Reading nanobody mutations against a plasmid stabilization protein

The target is a plasmid stabilization system protein from Methanomicrobiales: MRAAVFFADDRIKESFLALAASTAEDAEIYRCLNEAFDALALNAFCGIQIPKRLIPKSYITKYGIDNLWKYNFHKNWRLMYSVAGDGKTVVALILEWLPHKEYERRFGY

The starting nanobody, numbered sequentially along its chain, is: EVQLVESGGGVVQPGGSLRLSCAASGFEGRLLYTYWYRQAAGIERELIASIHSSGSTNYADSVKGRFTISRDNSENTMYLQMNSLRAEDTGLYYCVKMYIAYKPYPTARRVWGQGTLVTVSS

In silico complex, binder last:
Amino acid sequence: MRAAVFFADDRIKESFLALAASTAEDAEIYRCLNEAFDALALNAFCGIQIPKRLIPKSYITKYGIDNLWKYNFHKNWRLMYSVAGDGKTVVALILEWLPHKEYERRFGY
Amino acid sequence: EVQLVESGGGVVQPGGSLRLSCAASGFEGRLLYTYWYRQAAGIERELIASIHSSGSTNYADSVKGRFTISRDNSENTMYLQMNSLRAEDTGLYYCVKMYIAYKPYPTARRVWGQGTLVTVSS
């Protein structure tokens, strides 16, 4: 299912844009995120959906989403996103990206 | 720019009912979600109800079965019907709209109202 890819807020948008002009490691994450966004634009359901009961409450409260997906990229990183419609297209809302350690912290492993 | 104004708050006894309204004015982008949040003194804001642009609704467990979110498309107004109110429902209730903007970069944006106070006391 093709989708339009949107940042969930201006804060995450600015964080993404800052990666390109930062360290070489950040620039690599920037490139990998662009590849992930392209994959989501072709198929918003290509990630793994988090079961609703397992969604950390902070995602629901902070972003106001009713579903959560993860997309594995750049080895140990996860792109966290939500899928919604705007009446014309499927929308993939980009919430954040996390290295493995931060991902484990969000989910309480 | 969208502006949101909540109304309908007030003082009510436990077991009572209130209906909150959220009127939107100004230019709106393409709407994804509309929400009600509430905040009691000294506590983080809590998402209590949402309605997706498709009409799909979700509720926090604390209000499920008691509160109903709805909208009147002809008047660009959203409502929260609150029944069987309890002391713990006391707080400042905010209407929030999330819409998408395509420029300068595709981003969802949230607009918050100023809030309407609900006090449940005997």

All structures here are model-generated, and their effects on binding are predicted by scoring, not measured.

What does p.Tyr33Arg/p.His52Arg do to the starting design, our baseline? The variant ranks lower. In the baseline, Tyr33 in CDR1 hydrogen-bonds to target Asp66, and His52 in CDR2 to the backbone of target Gly85. Arginine might seem a natural partner for aspartate, but the double mutant cannot be placed reliably, and this trial cannot separate the two mutations.

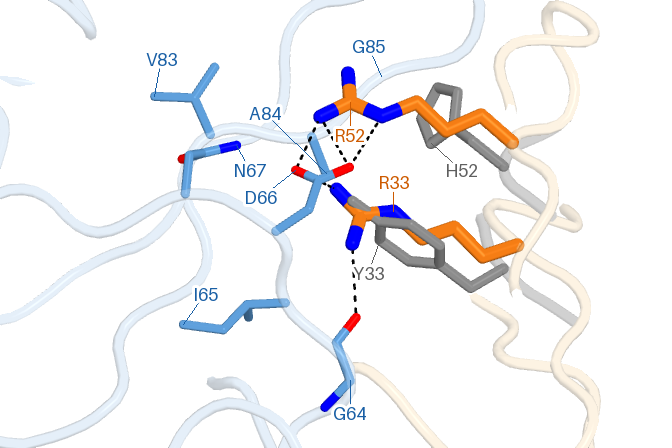
Binder p.Tyr33Arg/p.His52Arg near target Asp66 and Gly85, with old side chains gray, new ones orange and target residues blue. Dashes in these pictures mark polar contacts in a single prediction; some don't hold up in repeat predictions, and the text doesn't count them.

How does p.Leu32Asn fare in CDR1? The modelled interface deteriorates. Leu32 rests against target Asp86, Val91 and Leu93. No dependable structure emerges for the variant, but a polar amide probably suits the two hydrophobic neighbours poorly.

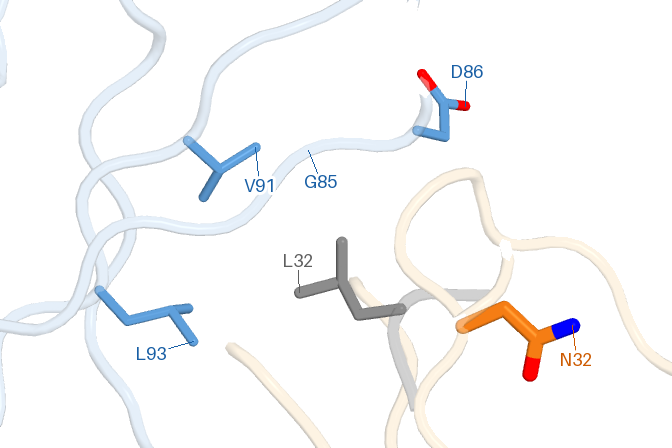
Binder p.Leu32Asn beside target Asp86, Val91 and Leu93.

What happens with p.Tyr33Arg/p.Ser53Pro? This pair also ranks lower. It removes the ring lying against target Asp66 and replaces a CDR2 serine that hydrogen-bonds to the backbone of target Gly85. Proline cannot donate a hydrogen bond and restricts loop shape, though without a reliable pose either mutation could be responsible.

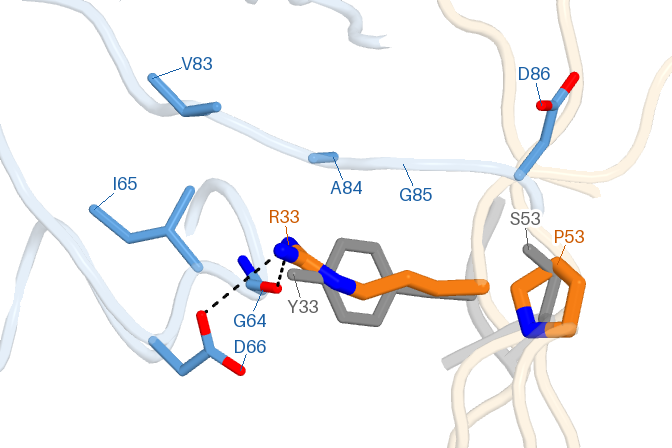
Binder p.Tyr33Arg/p.Ser53Pro with target Asp66, Gly85 and Asp86.

Where does p.Leu32Phe/p.Thr107Ser rank? Below the baseline. Phenylalanine may be too bulky for Leu32's place beside target Val91 and Leu93, while serine removes a methyl group where CDR3 meets target Phe7, Asp9 and Asp10. Both ideas are tentative because the variant's placement is uncertain.

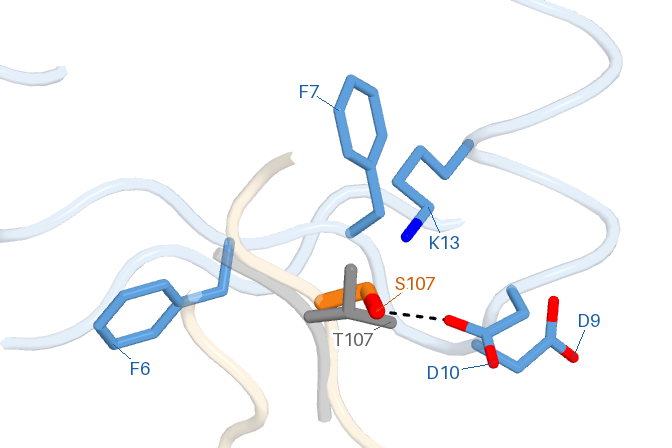
Binder p.Thr107Ser near target Phe7, Asp9 and Asp10.

What is the effect of p.Tyr33Leu/p.Tyr35Ala? The modelled interface gets worse. These CDR1 tyrosines each combine packing with a hydrogen bond, Tyr33 to target Asp66 and Tyr35 to the backbone of target Gly64. The new contacts are unresolved, but neither replacement has a ring or a hydroxyl, which plausibly explains the decline.

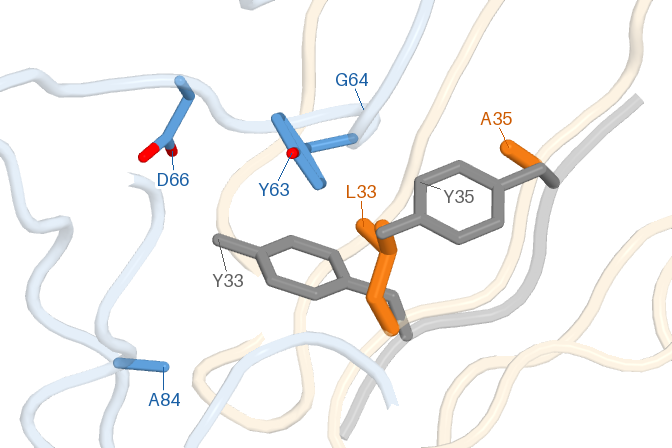
Binder p.Tyr33Leu/p.Tyr35Ala beside target Gly64 and Asp66.

What about exchanging one small polar residue for another with p.Asn58Thr? The design ranks lower. Asn58 in CDR2 hydrogen-bonds to both Lys52 and Asp66 of the target. Threonine's shorter reach may not span these partners, although there is no trustworthy pose to confirm it.

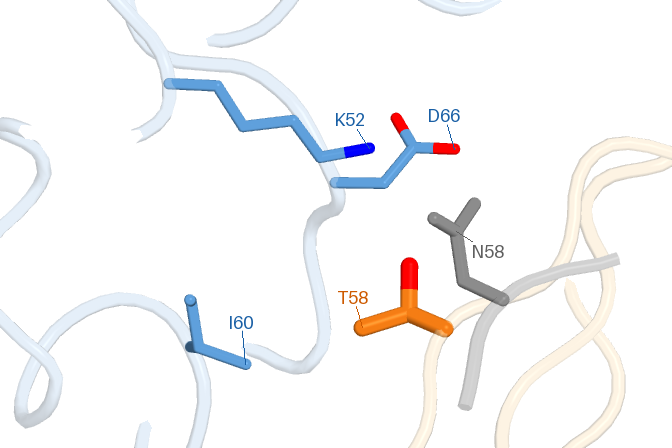
Binder p.Asn58Thr with target Lys52, Ile60 and Asp66.

How does the interface respond to p.Asn58Lys/p.Arg110Ile? It deteriorates in the model. Lysine could bring a positive charge near target Lys52, and isoleucine cannot reproduce the hydrogen bonds from CDR3's Arg110 to the target backbone at Ala8 and Tyr63. The variant finds no convincing placement, so the cause stays open.

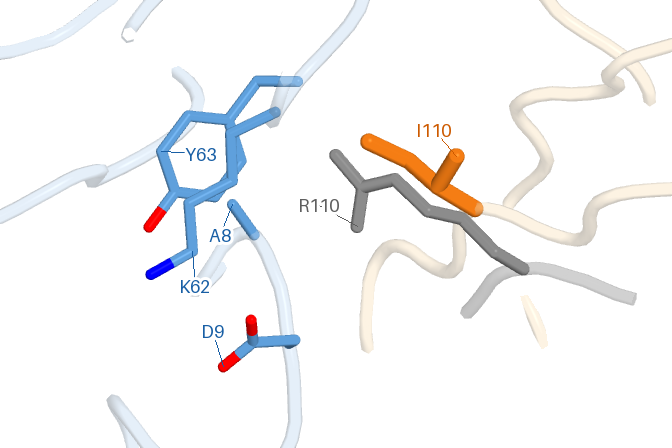
Binder p.Arg110Ile near target Ala8 and Tyr63.

What does p.His52Arg do alone? The modelled interface improves, and this variant becomes the baseline. The histidine's contacts with target Gly85 give way to a salt bridge with target Asp66 and a hydrogen bond to the backbone of target Val83. The long, positive side chain seems well matched to this site, even though binder Asn58 loses its own bond to Asp66. This also points to p.Tyr33Arg as the liability in the first trial.

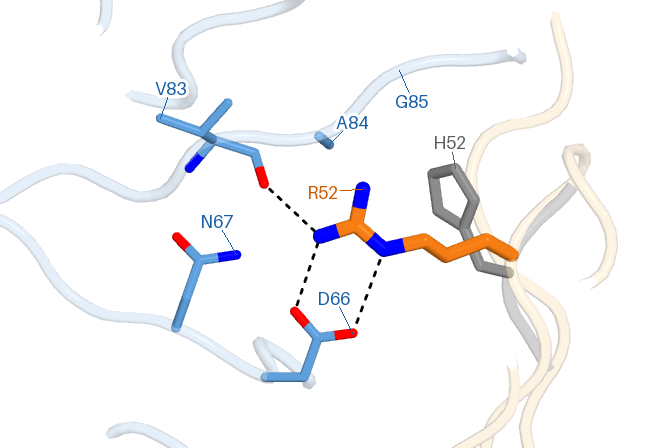
Binder p.His52Arg with target Asp66, Val83 and Gly85.

Does p.Leu31Tyr in CDR1 make a difference? It ranks higher and is carried forward. Leu31 has no consistent target contact, and the tyrosine only grazes target Asp86. Next door, binder Arg30 goes from packing against target Thr89 to hydrogen-bonding with it. An indirect effect on the loop is possible, but the contacts explain little.

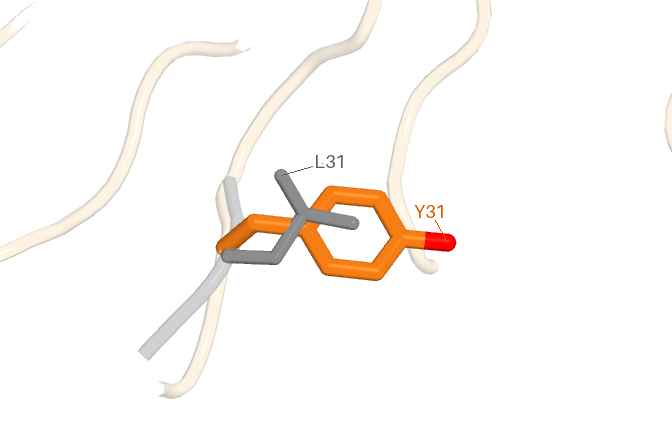
Binder p.Leu31Tyr, with no target residue close enough to draw.

What follows from p.Tyr31Lys/p.Pro106Leu? The ranking is essentially unchanged, and the baseline stays. Lys31 makes no lasting contact. In CDR3, Leu106 gives up proline's packing against target Phe6 but keeps the main-chain hydrogen bond to target Phe7, which needs no particular side chain. Binder Thr107 gains a hydrogen bond to target Asp10 while binder Leu32 and Tyr105 lose some packing, so gains and losses may cancel.

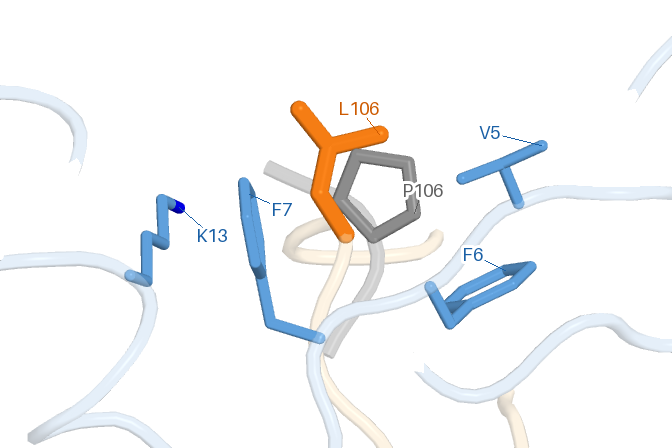
Binder p.Pro106Leu beside target Phe6 and Phe7.

How does p.Tyr33Phe/p.Arg52Met compare? It ranks far lower. Both baseline residues engage target Asp66, one through a hydrogen bond and the other through a salt bridge. The replacements keep much of the bulk but remove the hydroxyl and the charge. No reliable complex results, and a likely reason is that the aspartate loses two polar partners at once.

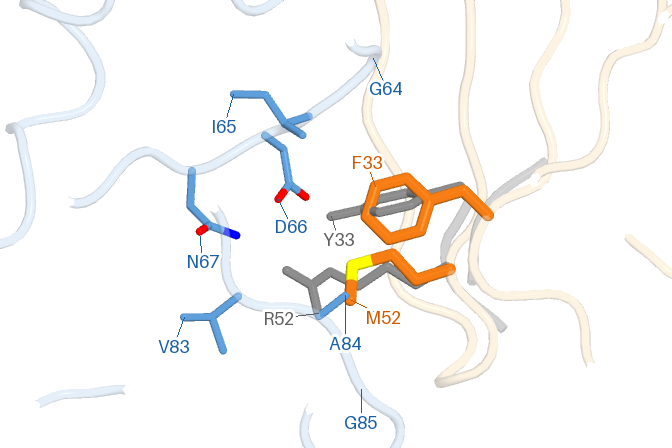
Binder p.Tyr33Phe/p.Arg52Met near target Asp66, Val83 and Ala84.

What comes of p.Met98Arg/p.Ile100Leu in CDR3? The modelled interface improves greatly, and both mutations join the baseline. Arg98 keeps methionine's packing against target Leu93 and adds hydrogen bonds to the target backbone at Ala8 and Tyr63. Leu100, like the isoleucine, lies against target Phe6. Elsewhere some packing is exchanged, and binder Arg110 gains a bond to the backbone of target Lys62. Arginine's aliphatic stem and hydrogen-donating tip appear to suit this mixed surface, but neither mutation is tested alone.

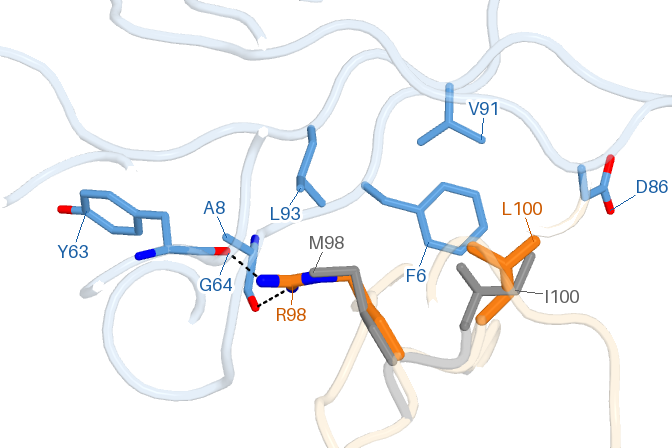
Binder p.Met98Arg/p.Ile100Leu with target Phe6, Ala8, Tyr63 and Leu93.

Where does p.Tyr31Asn/p.Leu100Val land? Far below the baseline. Val100 still touches target Phe6, and Asn31 loses only a glancing contact with target Asp86. The larger changes are nearby: binder Arg30 loses its salt bridge to target Asp86 and its hydrogen bond to target Thr89, and binder Leu32 leaves target Ala84. CDR1 seems less well seated, though either mutation could cause that.

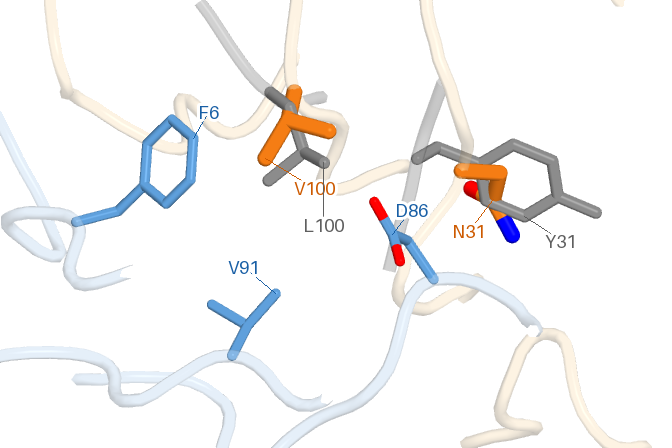
Binder p.Tyr31Asn/p.Leu100Val near target Phe6, Asp86 and Val91.

What does the single CDR2 mutation p.Ser53Val bring? The modelled interface deteriorates sharply. Serine's hydrogen bond to the backbone of target Gly85 disappears, and the nanobody adopts a different pose, with Val53 against target Ala8. The result may therefore reflect the whole rearrangement more than valine's fit at the original site.

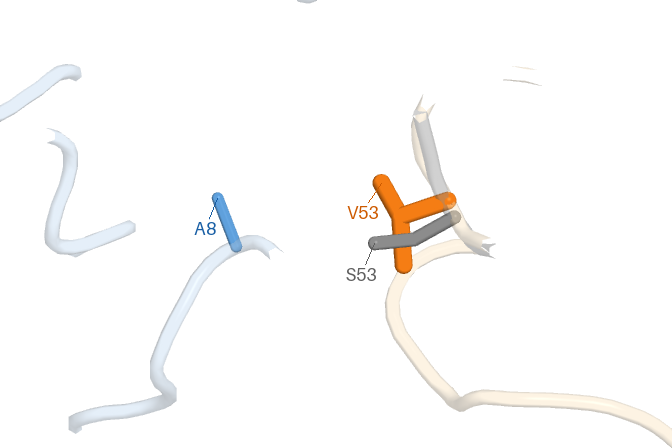
Binder p.Ser53Val beside target Ala8, with the old binder laid onto the new pose.

How much does p.Arg110Leu change? The ranking hardly moves, and the mutation is not kept. Arg110 hydrogen-bonds to the backbone of target Lys62 and leans on target Tyr63, whereas leucine just brushes Lys62. Binder Leu47, in the framework, regains contact with target Gly64. In this baseline, Arg110's contacts appear dispensable.

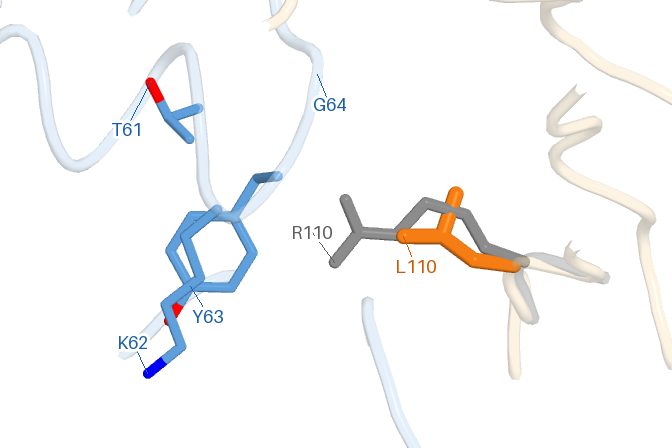
Binder p.Arg110Leu near target Lys62 and Tyr63.

What is the outcome of p.Arg98Lys/p.Leu100Asn? The variant ranks much lower. Lysine keeps the charge but lacks the broad guanidinium group that can bridge the target backbone at Ala8 and Tyr63. Asparagine puts a polar group where leucine meets target Phe6. Either could hurt, and the pose is too uncertain to tell.

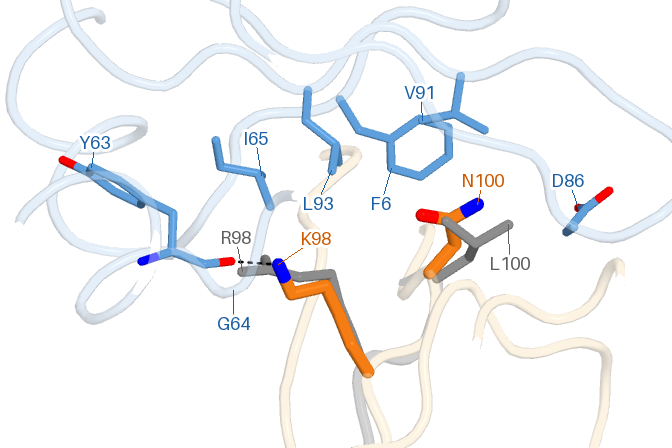
Binder p.Arg98Lys/p.Leu100Asn with target Phe6, Tyr63 and Leu93.

And p.Tyr31Asn/p.Arg110Glu? The modelled interface deteriorates severely. Glutamate reverses the charge at binder position 110 and cannot donate a side-chain hydrogen bond to the backbone of target Lys62. Binder Asn31 now appears in two poor variants, which casts suspicion on it, but it is never isolated and this variant has no dependable pose.

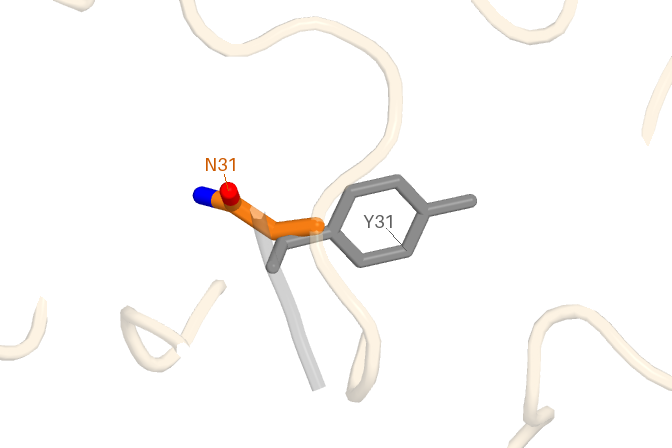
Binder p.Tyr31Asn laid onto the earlier design's pose, with no target residue close enough to draw.

What happens with p.Ser53Val/p.Lys103Gly? The pair ranks higher and becomes the baseline. Val53 trades serine's bond to target Gly85 for packing against target Asp86, and binder Arg30 shifts a hydrogen bond from target Thr89 to the Asp86 backbone. Position 103 in CDR3 has no stable target contact before or after. Since valine alone ranks far lower, the glycine evidently changes how it is tolerated, perhaps through loop flexibility or the loss of a charge. The contacts do not reveal how.

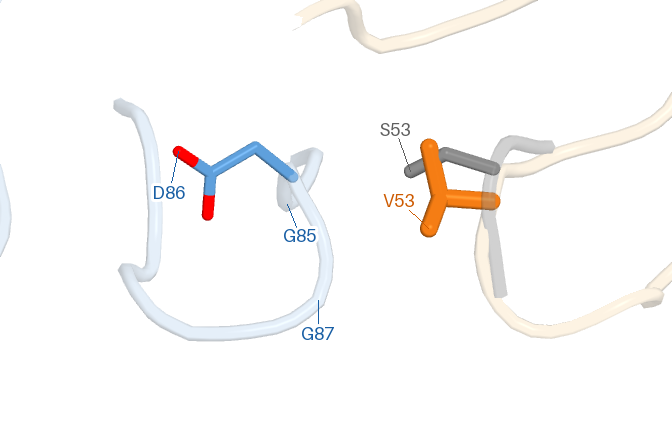
Binder p.Ser53Val beside target Gly85, Asp86 and Gly87.

The best design overall carries p.Leu31Tyr/p.His52Arg/p.Ser53Val/p.Met98Arg/p.Ile100Leu/p.Lys103Gly. It ranks far above the start and has a confidently predicted interface. Its sequence is: EVQLVESGGGVVQPGGSLRLSCAASGFEGRYLYTYWYRQAAGIERELIASIRVSGSTNYADSVKGRFTISRDNSENTMYLQMNSLRAEDTGLYYCVKRYLAYGPYPTARRVWGQGTLVTVSS

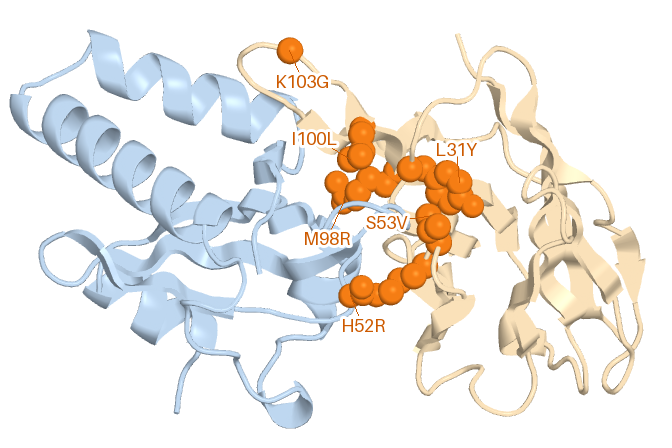
The whole final complex, with the target pale blue, the binder pale orange and side chains that differ from the start as orange spheres.

What, then, does this target want from a binder? The predictions favor polar partners around target Asp66: a tyrosine at binder position 33, an arginine at 52 and an asparagine at 58. Alongside them, binder Tyr35 and Tyr37 hydrogen-bond to the target backbone at Gly64 and Thr61, and binder Leu47 covers target Ile60. Around target Asp86 and Val91, the favored binder has a salt bridge from Arg30 and a medium-sized hydrophobic residue, leucine, at 32. Tyrosine is preferred to leucine at 31 despite little contact, while Val53 is favored only together with Gly103.

In CDR3, the predictions favor Arg98 paired with Leu100, the first reaching the target backbone and the second giving target Phe6 a hydrophobic partner. Binder Tyr102 and Tyr105 add aromatic packing, Pro106 and Ala108 form main-chain bonds with target Phe7, and binder Arg109 pairs with target Asp10. Positions 106 and 110 of the binder appear to tolerate leucine.

The predictions argue against arginine at binder position 33, asparagine at 32, threonine at 58 and stripping away the polar groups that face target Asp66. Asparagine at 31 and smaller or polar residues at 100 also deserve caution, although that evidence comes only from paired mutations.